# Reading a minibinder interface on a PhoU domain protein

The target was a PhoU domain-containing protein from Bilophila, possibly a single domain of it. Its site was a helical surface of hydrophobic side chains bordered by charged ones, approached by a 94-residue minibinder.

Target sequence: MISENLEKCLDVLDKLTKRGNDDIRELAPFIVNEMRREVLRVRELEEDVYRVNHVVFEVRGGLHAEAR

Starting binder: MSKDEKIALKLLDTSLDLLEKMGNKKSKPKKLLKAVDEKFDEAEEVVEELLEDPDLAAIQKSLVKSFKKIFKKFIYLKAKDPDKLKKKMEESQQ

In silico complex, binder last:
Amino acid sequence: MISENLEKCLDVLDKLTKRGNDDIRELAPFIVNEMRREVLRVRELEEDVYRVNHVVFEVRGGLHAEAR
Amino acid sequence: MSKDEKIALKLLDTSLDLLEKMGNKKSKPKKLLKAVDEKFDEAEEVVEELLEDPDLAAIQKSLVKSFKKIFKKFIYLKAKDPDKLKKKMEESQQ
Repeated sequence: MISENLEKCLDVLDKLTKRGNDDIRELAPFIVNEMRREVLRVRELEEDVYRVNHVVFEVRGGLHAEAR
Repeated sequence: MSKDEKIALKLLDTSLDLLEKMGNKKSKPKKLLKAVDEKFDEAEEVVEELLEDPDLAAIQKSLVKSFKKIFKKFIYLKAKDPDKLKKKMEESQQ
């Protein structure tokens, strides 16, 4: 999922920004924290899409299996 | 699979670039806001190009727009209301 990769990317971003200059080092955690909240919100939506797609796949797979 | 990683890496790279620009004392707010628009418009194009599922594309584009709003918010606060920004940072560091 894109959201899972983004959570990992935000962890990397947080670590890298702690090594920046003093001004951005203090501000970046607040920006990253707001980005994390948005990623978590979107993750729930992304999971819903995969949940629906999985149901469609299982119905199609079940129909093929039942054809025997 | 590599599509998910490509999109995530594009957003990471965009965010790093913008944070570096924000930390540069020579960067003026108008230039920063323009860069935010340009970089996140680029990211939206990558999302649209790589994601075939329209529901996933809409979800990820809404996230890119949210990131754009977050960066603009902090650029604006830093430029226009630094006392409000300082208070916001102090409240979160408790």

All structures and binding effects here are computed estimates that experiments would have to confirm. Mutations were always in the binder, and each trial built on the current lead, initially the starting design.

## Trial 1: D4R+I59G

Asp4 hydrogen-bonded to the target's Met1 backbone, and Ile59 packed against target Val42 and Leu45. According to the prediction, the variant bound far worse than the current lead. Arg4 retained only target Ile2, and Gly59 scarcely reached Val42. Removing the isoleucine side chain probably left a hydrophobic gap.

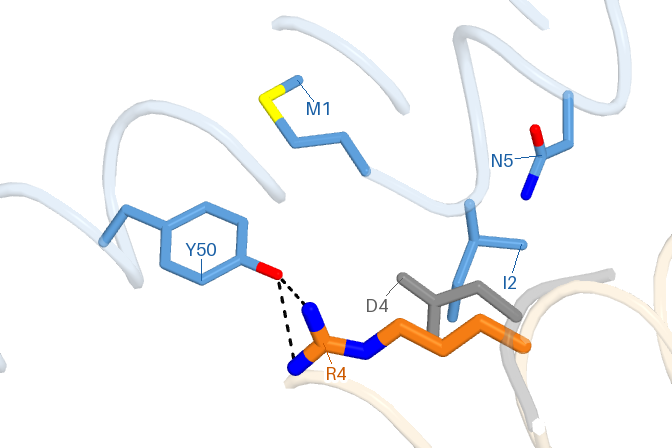
D4R near target Met1 and Ile2, with the old side chain gray, the new one orange and target residues blue. Each close-up shows one of several predicted models, with close polar atoms joined by dashes; some don't hold up in repeat predictions, and the text doesn't count them.

## Trial 2: G23F+I59F+S62Y

Gly23's backbone bonded to target Asn21, Ile59 covered Val42 and Leu45, and Ser62 grazed Arg41. The mutant was expected to bind less avidly than the current lead. Phe23 reached target Ile24, Phe59 shifted toward Val49, and Tyr62 bonded to Glu38 and Arg41. Several original hydrogen bonds disappeared, suggesting that the rings disturbed the fit.

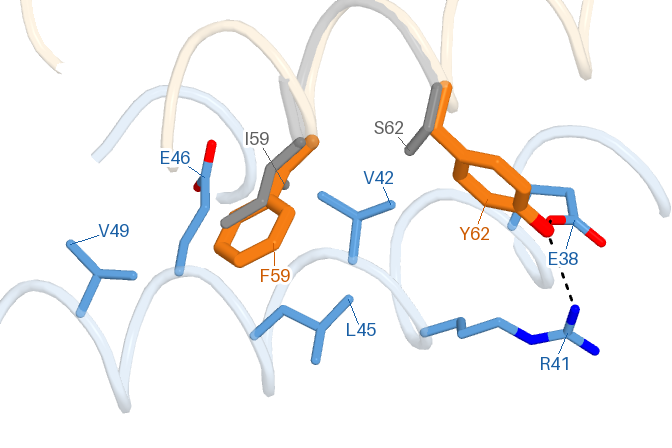
I59F and S62Y near target Glu38, Arg41 and Leu45.

## Trial 3: L56K+S62D+I70H+K73Y

Leu56 touched target Val49 and Tyr50, Ser62 grazed Arg41, Ile70 covered Ile31 and Met35, and Lys73 paired with Glu34. The computed outcome was a greatly destabilized complex. Asp62 gained a salt bridge to target Arg41, but Lys56 lost Val49, His70 left Ile31 and Met35, and Tyr73 lost Glu34. These losses probably outweighed the gain.

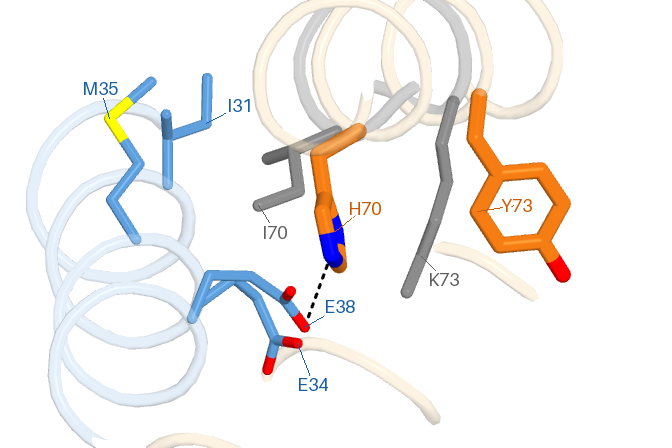
I70H and K73Y near target Ile31, Glu34 and Met35.

## Trial 4: E5R+Q60L

Glu5 skimmed target Asn5, while Gln60 rested on Ile2. The variant was predicted to bind about as well as the current lead, which stayed. Both replacements kept the same partners, suggesting tolerant positions.

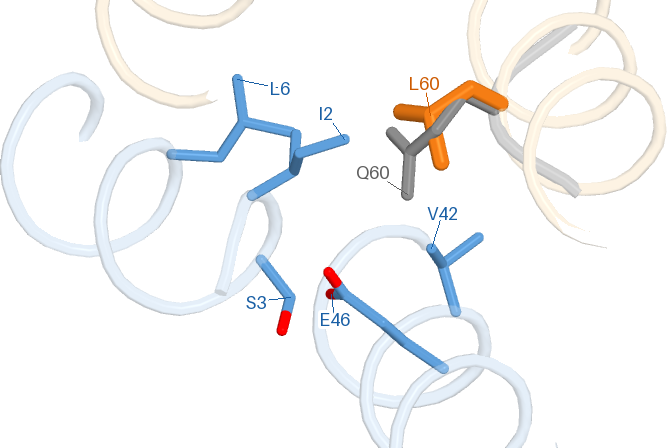
Q60L near target Ile2 and Leu6.

## Trial 5: M22L+K25Y+L63Y

Met22 touched target Ile31, Lys25 brushed Asp23, and Leu63 lay against Glu38, Val39 and Val42. The mutant was expected to bind less avidly. Leu22 moved to target Leu27, Tyr25 had no lasting contact, and Tyr63 reached Ile2 and Leu6 and bonded to Glu46. Binder Ile59 lost target Val42, so the ring may have crowded its neighbor.

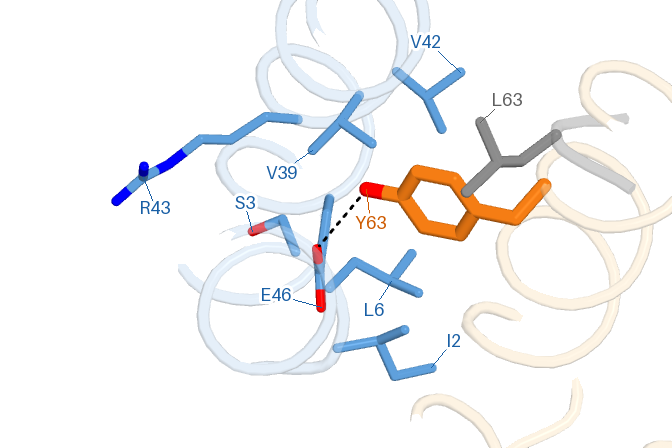
L63Y among target Leu6, Val42 and Glu46.

## Trial 6: L11I+L56K+F71I+K73H

Leu11 contacted target Leu6, Leu56 met Val49 and Tyr50, Phe71 covered Ile31 and Met35, and Lys73 paired with Glu34. In the model, these mutations destabilized the complex. Ile11 kept its partner, but Lys56 lost target Tyr50, Ile71 lost Ile31, and His73 lost the salt bridge. Thinner packing and the missing charge pair were plausible causes.

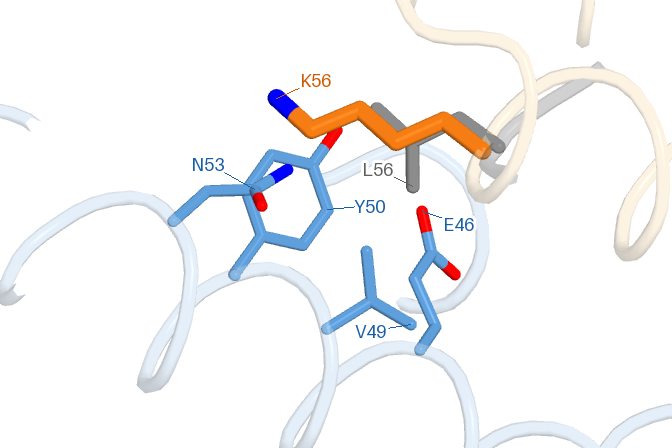
L56K near target Val49 and Tyr50.

## Trial 7: D53P+F71Y

Asp53, in a loop, hydrogen-bonded to target Asn53, and Phe71 sat on Ile31 and Met35. Predicted binding was far worse, with no reliable placement of the binder and hence no contacts to interpret. Proline might have distorted the loop, or the tyrosine hydroxyl might have clashed with its nonpolar surroundings.

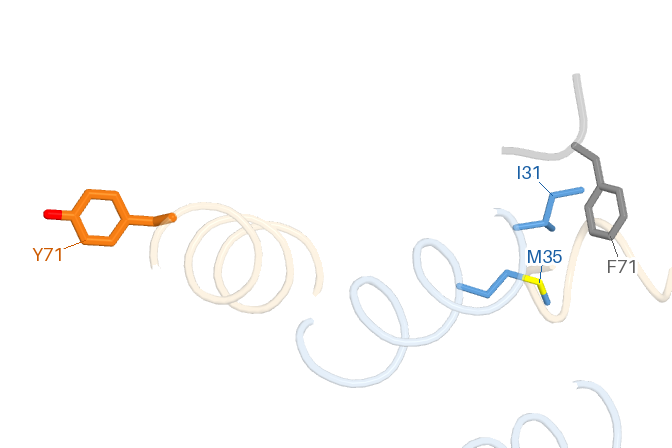
F71Y near target Ile31 and Met35, laid onto the earlier design's pose.

## Trial 8: D4H+L56D

Asp4 engaged target Met1 and Ile2, and Leu56 covered Val49 and Tyr50. The mutant was expected to bind less avidly. His4 kept only target Ile2, while Asp56 sat near Glu46. Trading hydrophobic packing for like-charge repulsion probably hurt.

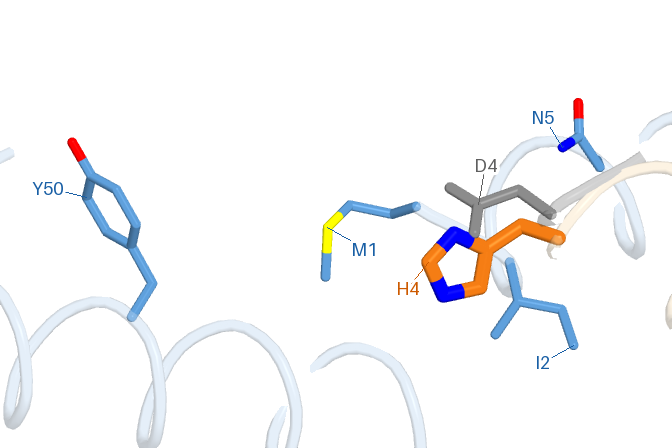
D4H near target Met1 and Ile2.

## Trial 9: D4T+A8G+Q60V

Asp4 bonded to target Met1, Ala8 nestled against Asn5 and Leu6, and Gln60 touched Ile2. Computed stability was essentially unchanged, and the current lead stayed. Thr4 packed against target Ile2 and Asn5, Gly8 made only glancing contacts, and Val60 kept Ile2. The Met1 hydrogen bond therefore seemed dispensable, at least in this combination.

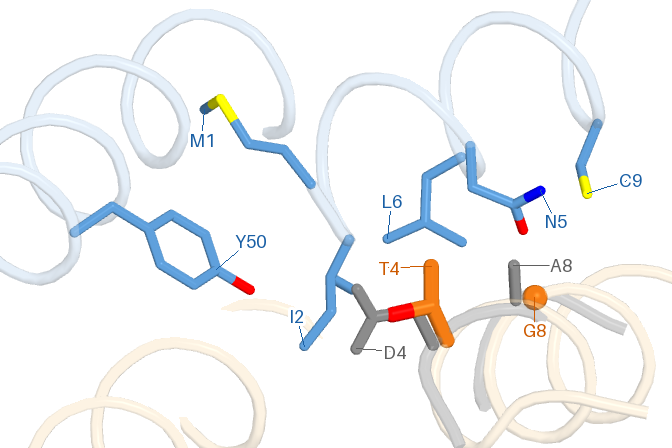
D4T and A8G near target Ile2, Asn5 and Leu6.

## Trial 10: D55E+S62D+K88Y+S92N

Asp55 touched target Val49, Ser62 grazed Arg41, Lys88 skimmed Phe30 and Glu34, and Ser92 met Phe30. The variant was predicted to bind better and became the current lead. Glu55 loosened from target Val49, Asp62 paired with Arg41, and Asn92 kept Phe30. Tyr88 offered its ring to target Phe30 and a hydrogen bond to Glu34. Asp62 and Tyr88 were plausible contributors, although neither was tested alone and S62D had also appeared in the rejected trial 3.

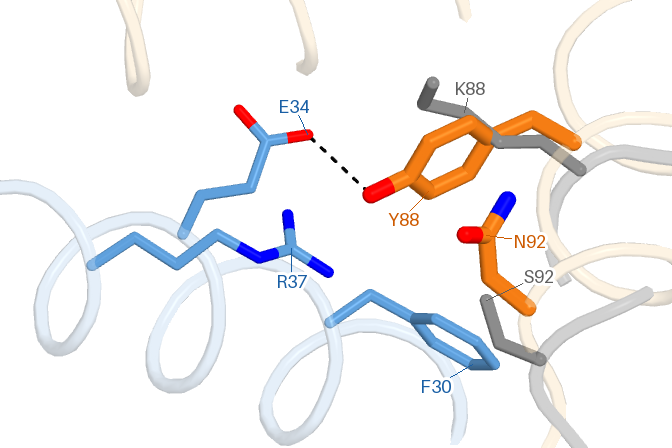
K88Y and S92N near target Phe30 and Glu34.

## Trial 11: A8L+L56M+F67L+N92T

Ala8 touched target Asn5 and Leu6, Leu56 met Val49, Phe67 covered Met35 and Val39, and Asn92 met Phe30. The mutant was expected to bind far less avidly. Met56 broadened its contacts, but Leu8 lost target Leu6, Leu67 lost Val39, and Thr92 only brushed Phe30. Leucine may have been too large at 8 and too small at 67.

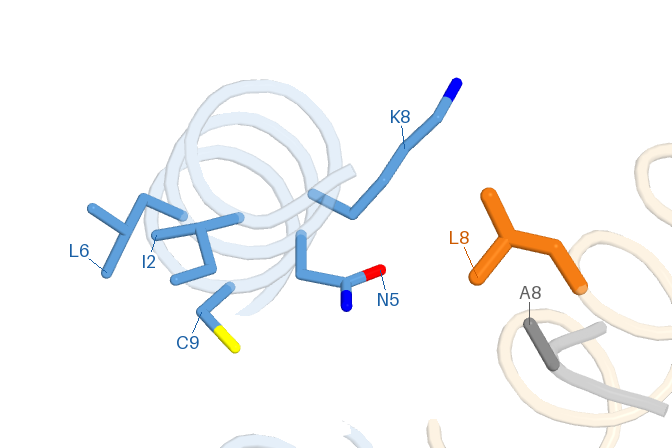
A8L near target Asn5, Leu6 and Cys9.

## Trial 12: K25P+E38D+F74V

Lys25 touched target Asp23, binder Glu38 had no lasting partner, and Phe74 spanned target Leu27, Phe30, Ile31 and Glu34. The modelled complex was destabilized. Pro25 and Asp38 made no persistent contacts. Val74 lost target Glu34, as did neighboring binder Lys73, suggesting that the ring had supported this patch.

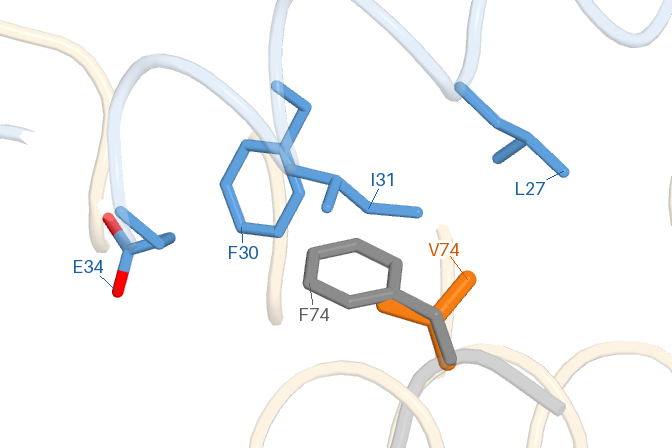
F74V near target Leu27, Phe30, Ile31 and Glu34.

## Trial 13: L12F+L19V

Leu12 lay against target Cys9 and Leu13, and Leu19 against Leu13 and Ile24. According to the prediction, the variant bound better, and it became the current lead. Phe12 added target Val12, while Val19 exchanged Leu13 for Thr17. The pair probably fitted this largely nonpolar stretch more closely.

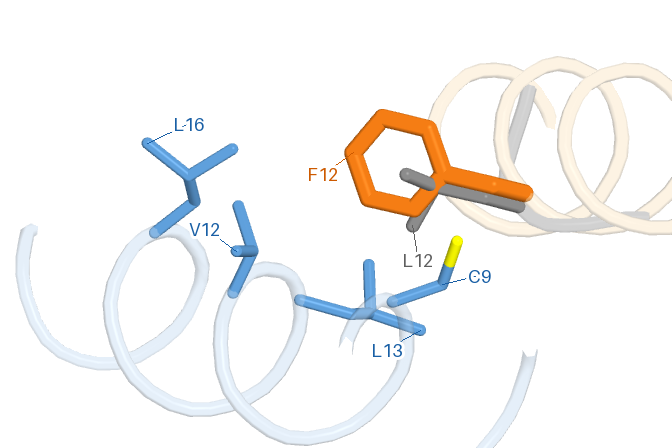
L12F near target Cys9, Val12 and Leu13.

## Trial 14: I7T+G23Q+L85R+M89F

Ile7 touched target Ile2, Gly23 skimmed Asp22 and Ile24, Leu85 met Leu27, and Met89 met Glu26 and Phe30. The mutant was expected to bind less avidly. Thr7 kept target Ile2, Gln23's backbone bonded to Asn21, and Phe89 covered Leu27 and Phe30. Arg85 lost contact, and binder Val19 and Met22 each lost a hydrophobic partner, possibly outweighing the gains.

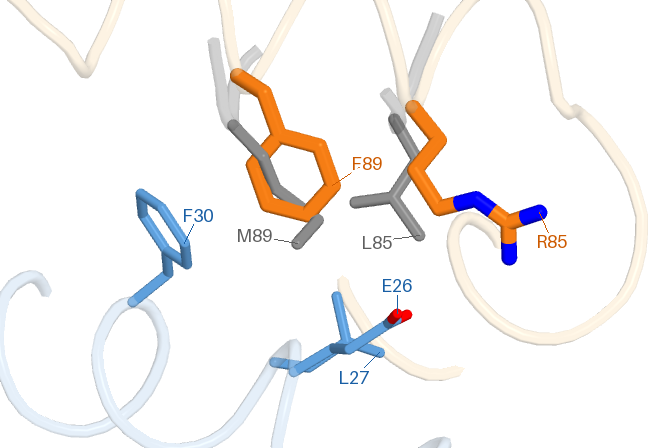
M89F and L85R near target Glu26, Leu27 and Phe30.

## Trial 15: F74D+Y88I+Q94R

Phe74 and Tyr88 both engaged target Phe30 and Glu34, while Gln94 had no lasting partner. The computed outcome was a less stable complex. Asp74 kept target Ile31 but brought negative charge near Glu34, and neither Ile88 nor Arg94 held a contact. Repulsion and the loss of two rings offered a likely explanation.

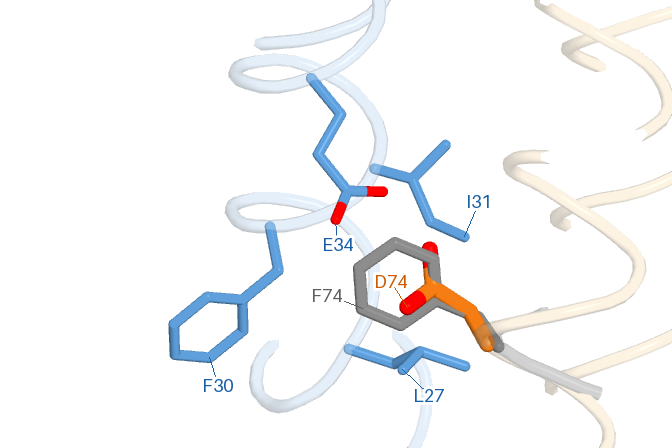
F74D near target Phe30, Ile31 and Glu34.

## Trial 16: A8S+L63F+F74Y

Ala8 touched target Asn5 and Leu6, Leu63 met Glu38 and Val42, and Phe74 spanned the patch from Leu27 to Glu34. Predicted binding was far worse. Ser8 bonded to the target's Ile2 backbone, Phe63 added Leu6 and Val39, and Tyr74 bonded to Glu34 but lost Leu27. These contacts did not explain so large a drop, though crowding or burial of hydroxyls might have contributed.

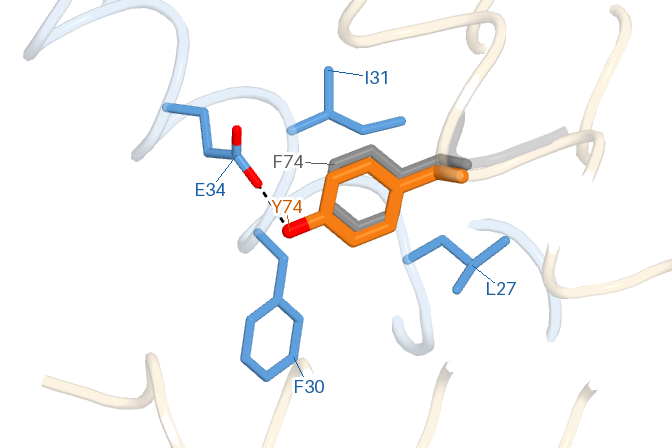
F74Y near target Leu27, Phe30 and Glu34.

## Trial 17: E5K+I59F+L63F+S66L

Glu5 skimmed target Asn5, Ile59 covered Val42, Leu45 and Glu46, and Leu63 and Ser66 both touched Glu38. The mutant was expected to bind far less avidly, and no trustworthy complex emerged. Two rings one helical turn apart may have overfilled the interface, consistent with earlier aromatic substitutions at 59 and 63.

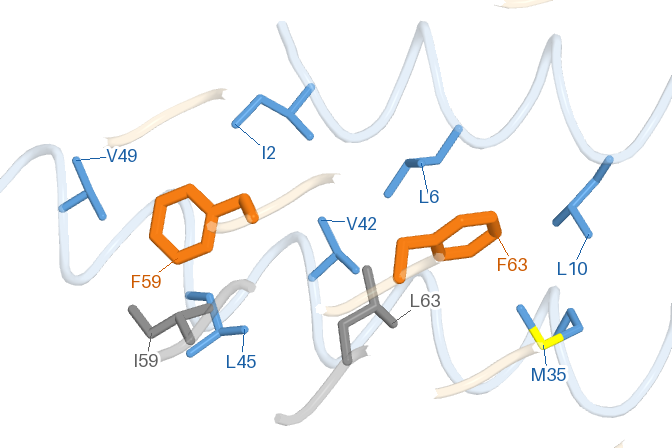
L63F and I59F near target Leu6, Val42 and Leu45.

## Trial 18: V19I+S27I+S66N

Val19 touched target Thr17 and Ile24, Ser27 had no lasting partner, and Ser66 rested on Glu38. The mutations stabilized the modelled complex, giving a new current lead. Ile19 regained target Leu13 while keeping both partners, Asn66 hydrogen-bonded to Glu38, and Ile27 stayed out of contact. Isoleucine seemed to combine the reach of leucine and valine, although the new hydrogen bond could also have helped.

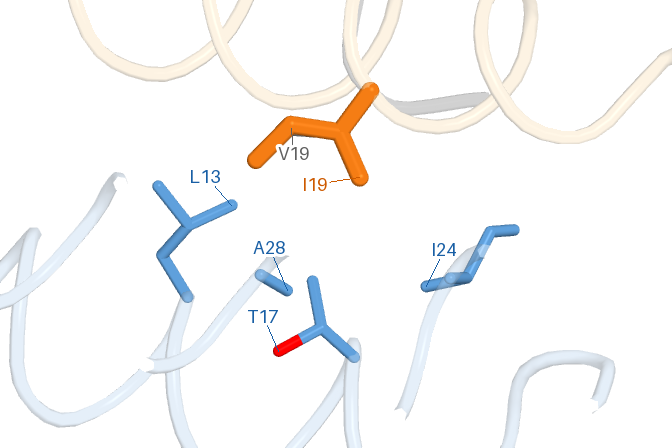
V19I near target Leu13, Thr17 and Ile24.

## Trial 19: I19Y+L56A+M89L

Ile19 bridged target Leu13, Thr17 and Ile24, Leu56 covered Val49 and Tyr50, and Met89 met Glu26 and Phe30. The variant was predicted to bind worse. Tyr19 bonded to the target's Thr17 backbone but lost Leu13, Ala56 lost contact, and Leu89 added Leu27. Lost packing at 19 and 56 probably dominated.

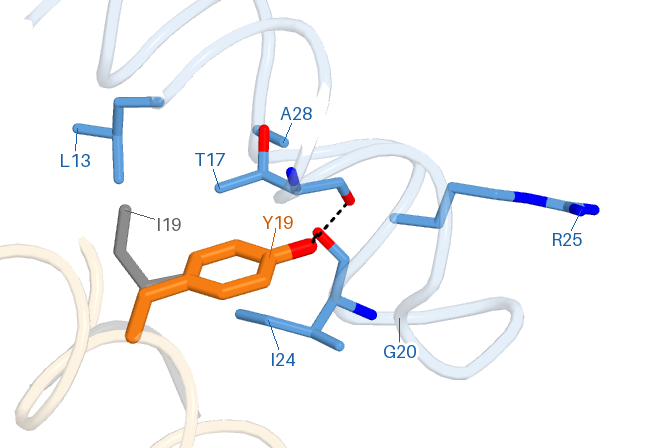
I19Y near target Leu13, Thr17 and Ile24.

## What this target wants

The best design came from trial 18 and carried L12F+L19I+S27I+D55E+S62D+S66N+K88Y+S92N. It was predicted to bind far better than the start, with a confidently modelled interface.

Final binder: MSKDEKIALKLFDTSLDLIEKMGNKKIKPKKLLKAVDEKFDEAEEVVEELLEDPELAAIQKDLVKNFKKIFKKFIYLKAKDPDKLKKYMEENQQ

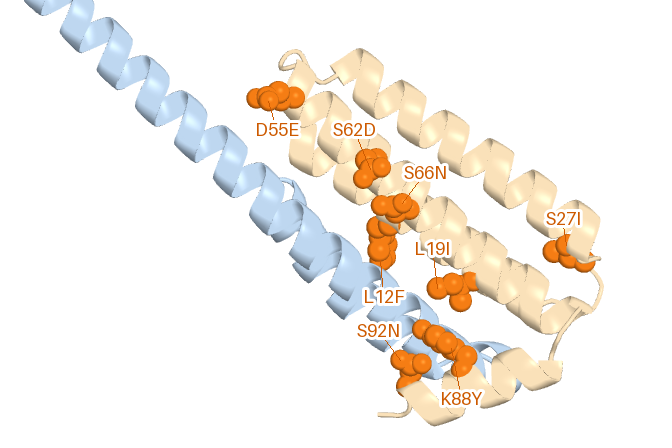
The final complex, with the target pale blue, the binder pale orange and side chains differing from the start as orange spheres.

Because mutations came in groups, preferences at single positions remained inferences. The predictions favored a fitted hydrophobic core: binder Phe12 and Ile19 around target Leu13, aliphatic Leu56, Ile59 and Leu63 along target Val42 to Tyr50, and Phe67, Ile70, Phe71 and Phe74 over target Phe30 to Val39. Position 8 appeared to suit alanine or glycine.

At the rim, they favored complementary polar groups: binder Asp62 for target Arg41, Asn66 for Glu38, Lys73 for Glu34, and Tyr88 for both Phe30 and Glu34.

They argued against rings at binder positions 59 and 63, charge or truncation at 56, and replacing the phenylalanines at 67, 71 and 74. Extra contacts often failed to improve predicted binding when existing packing was given up.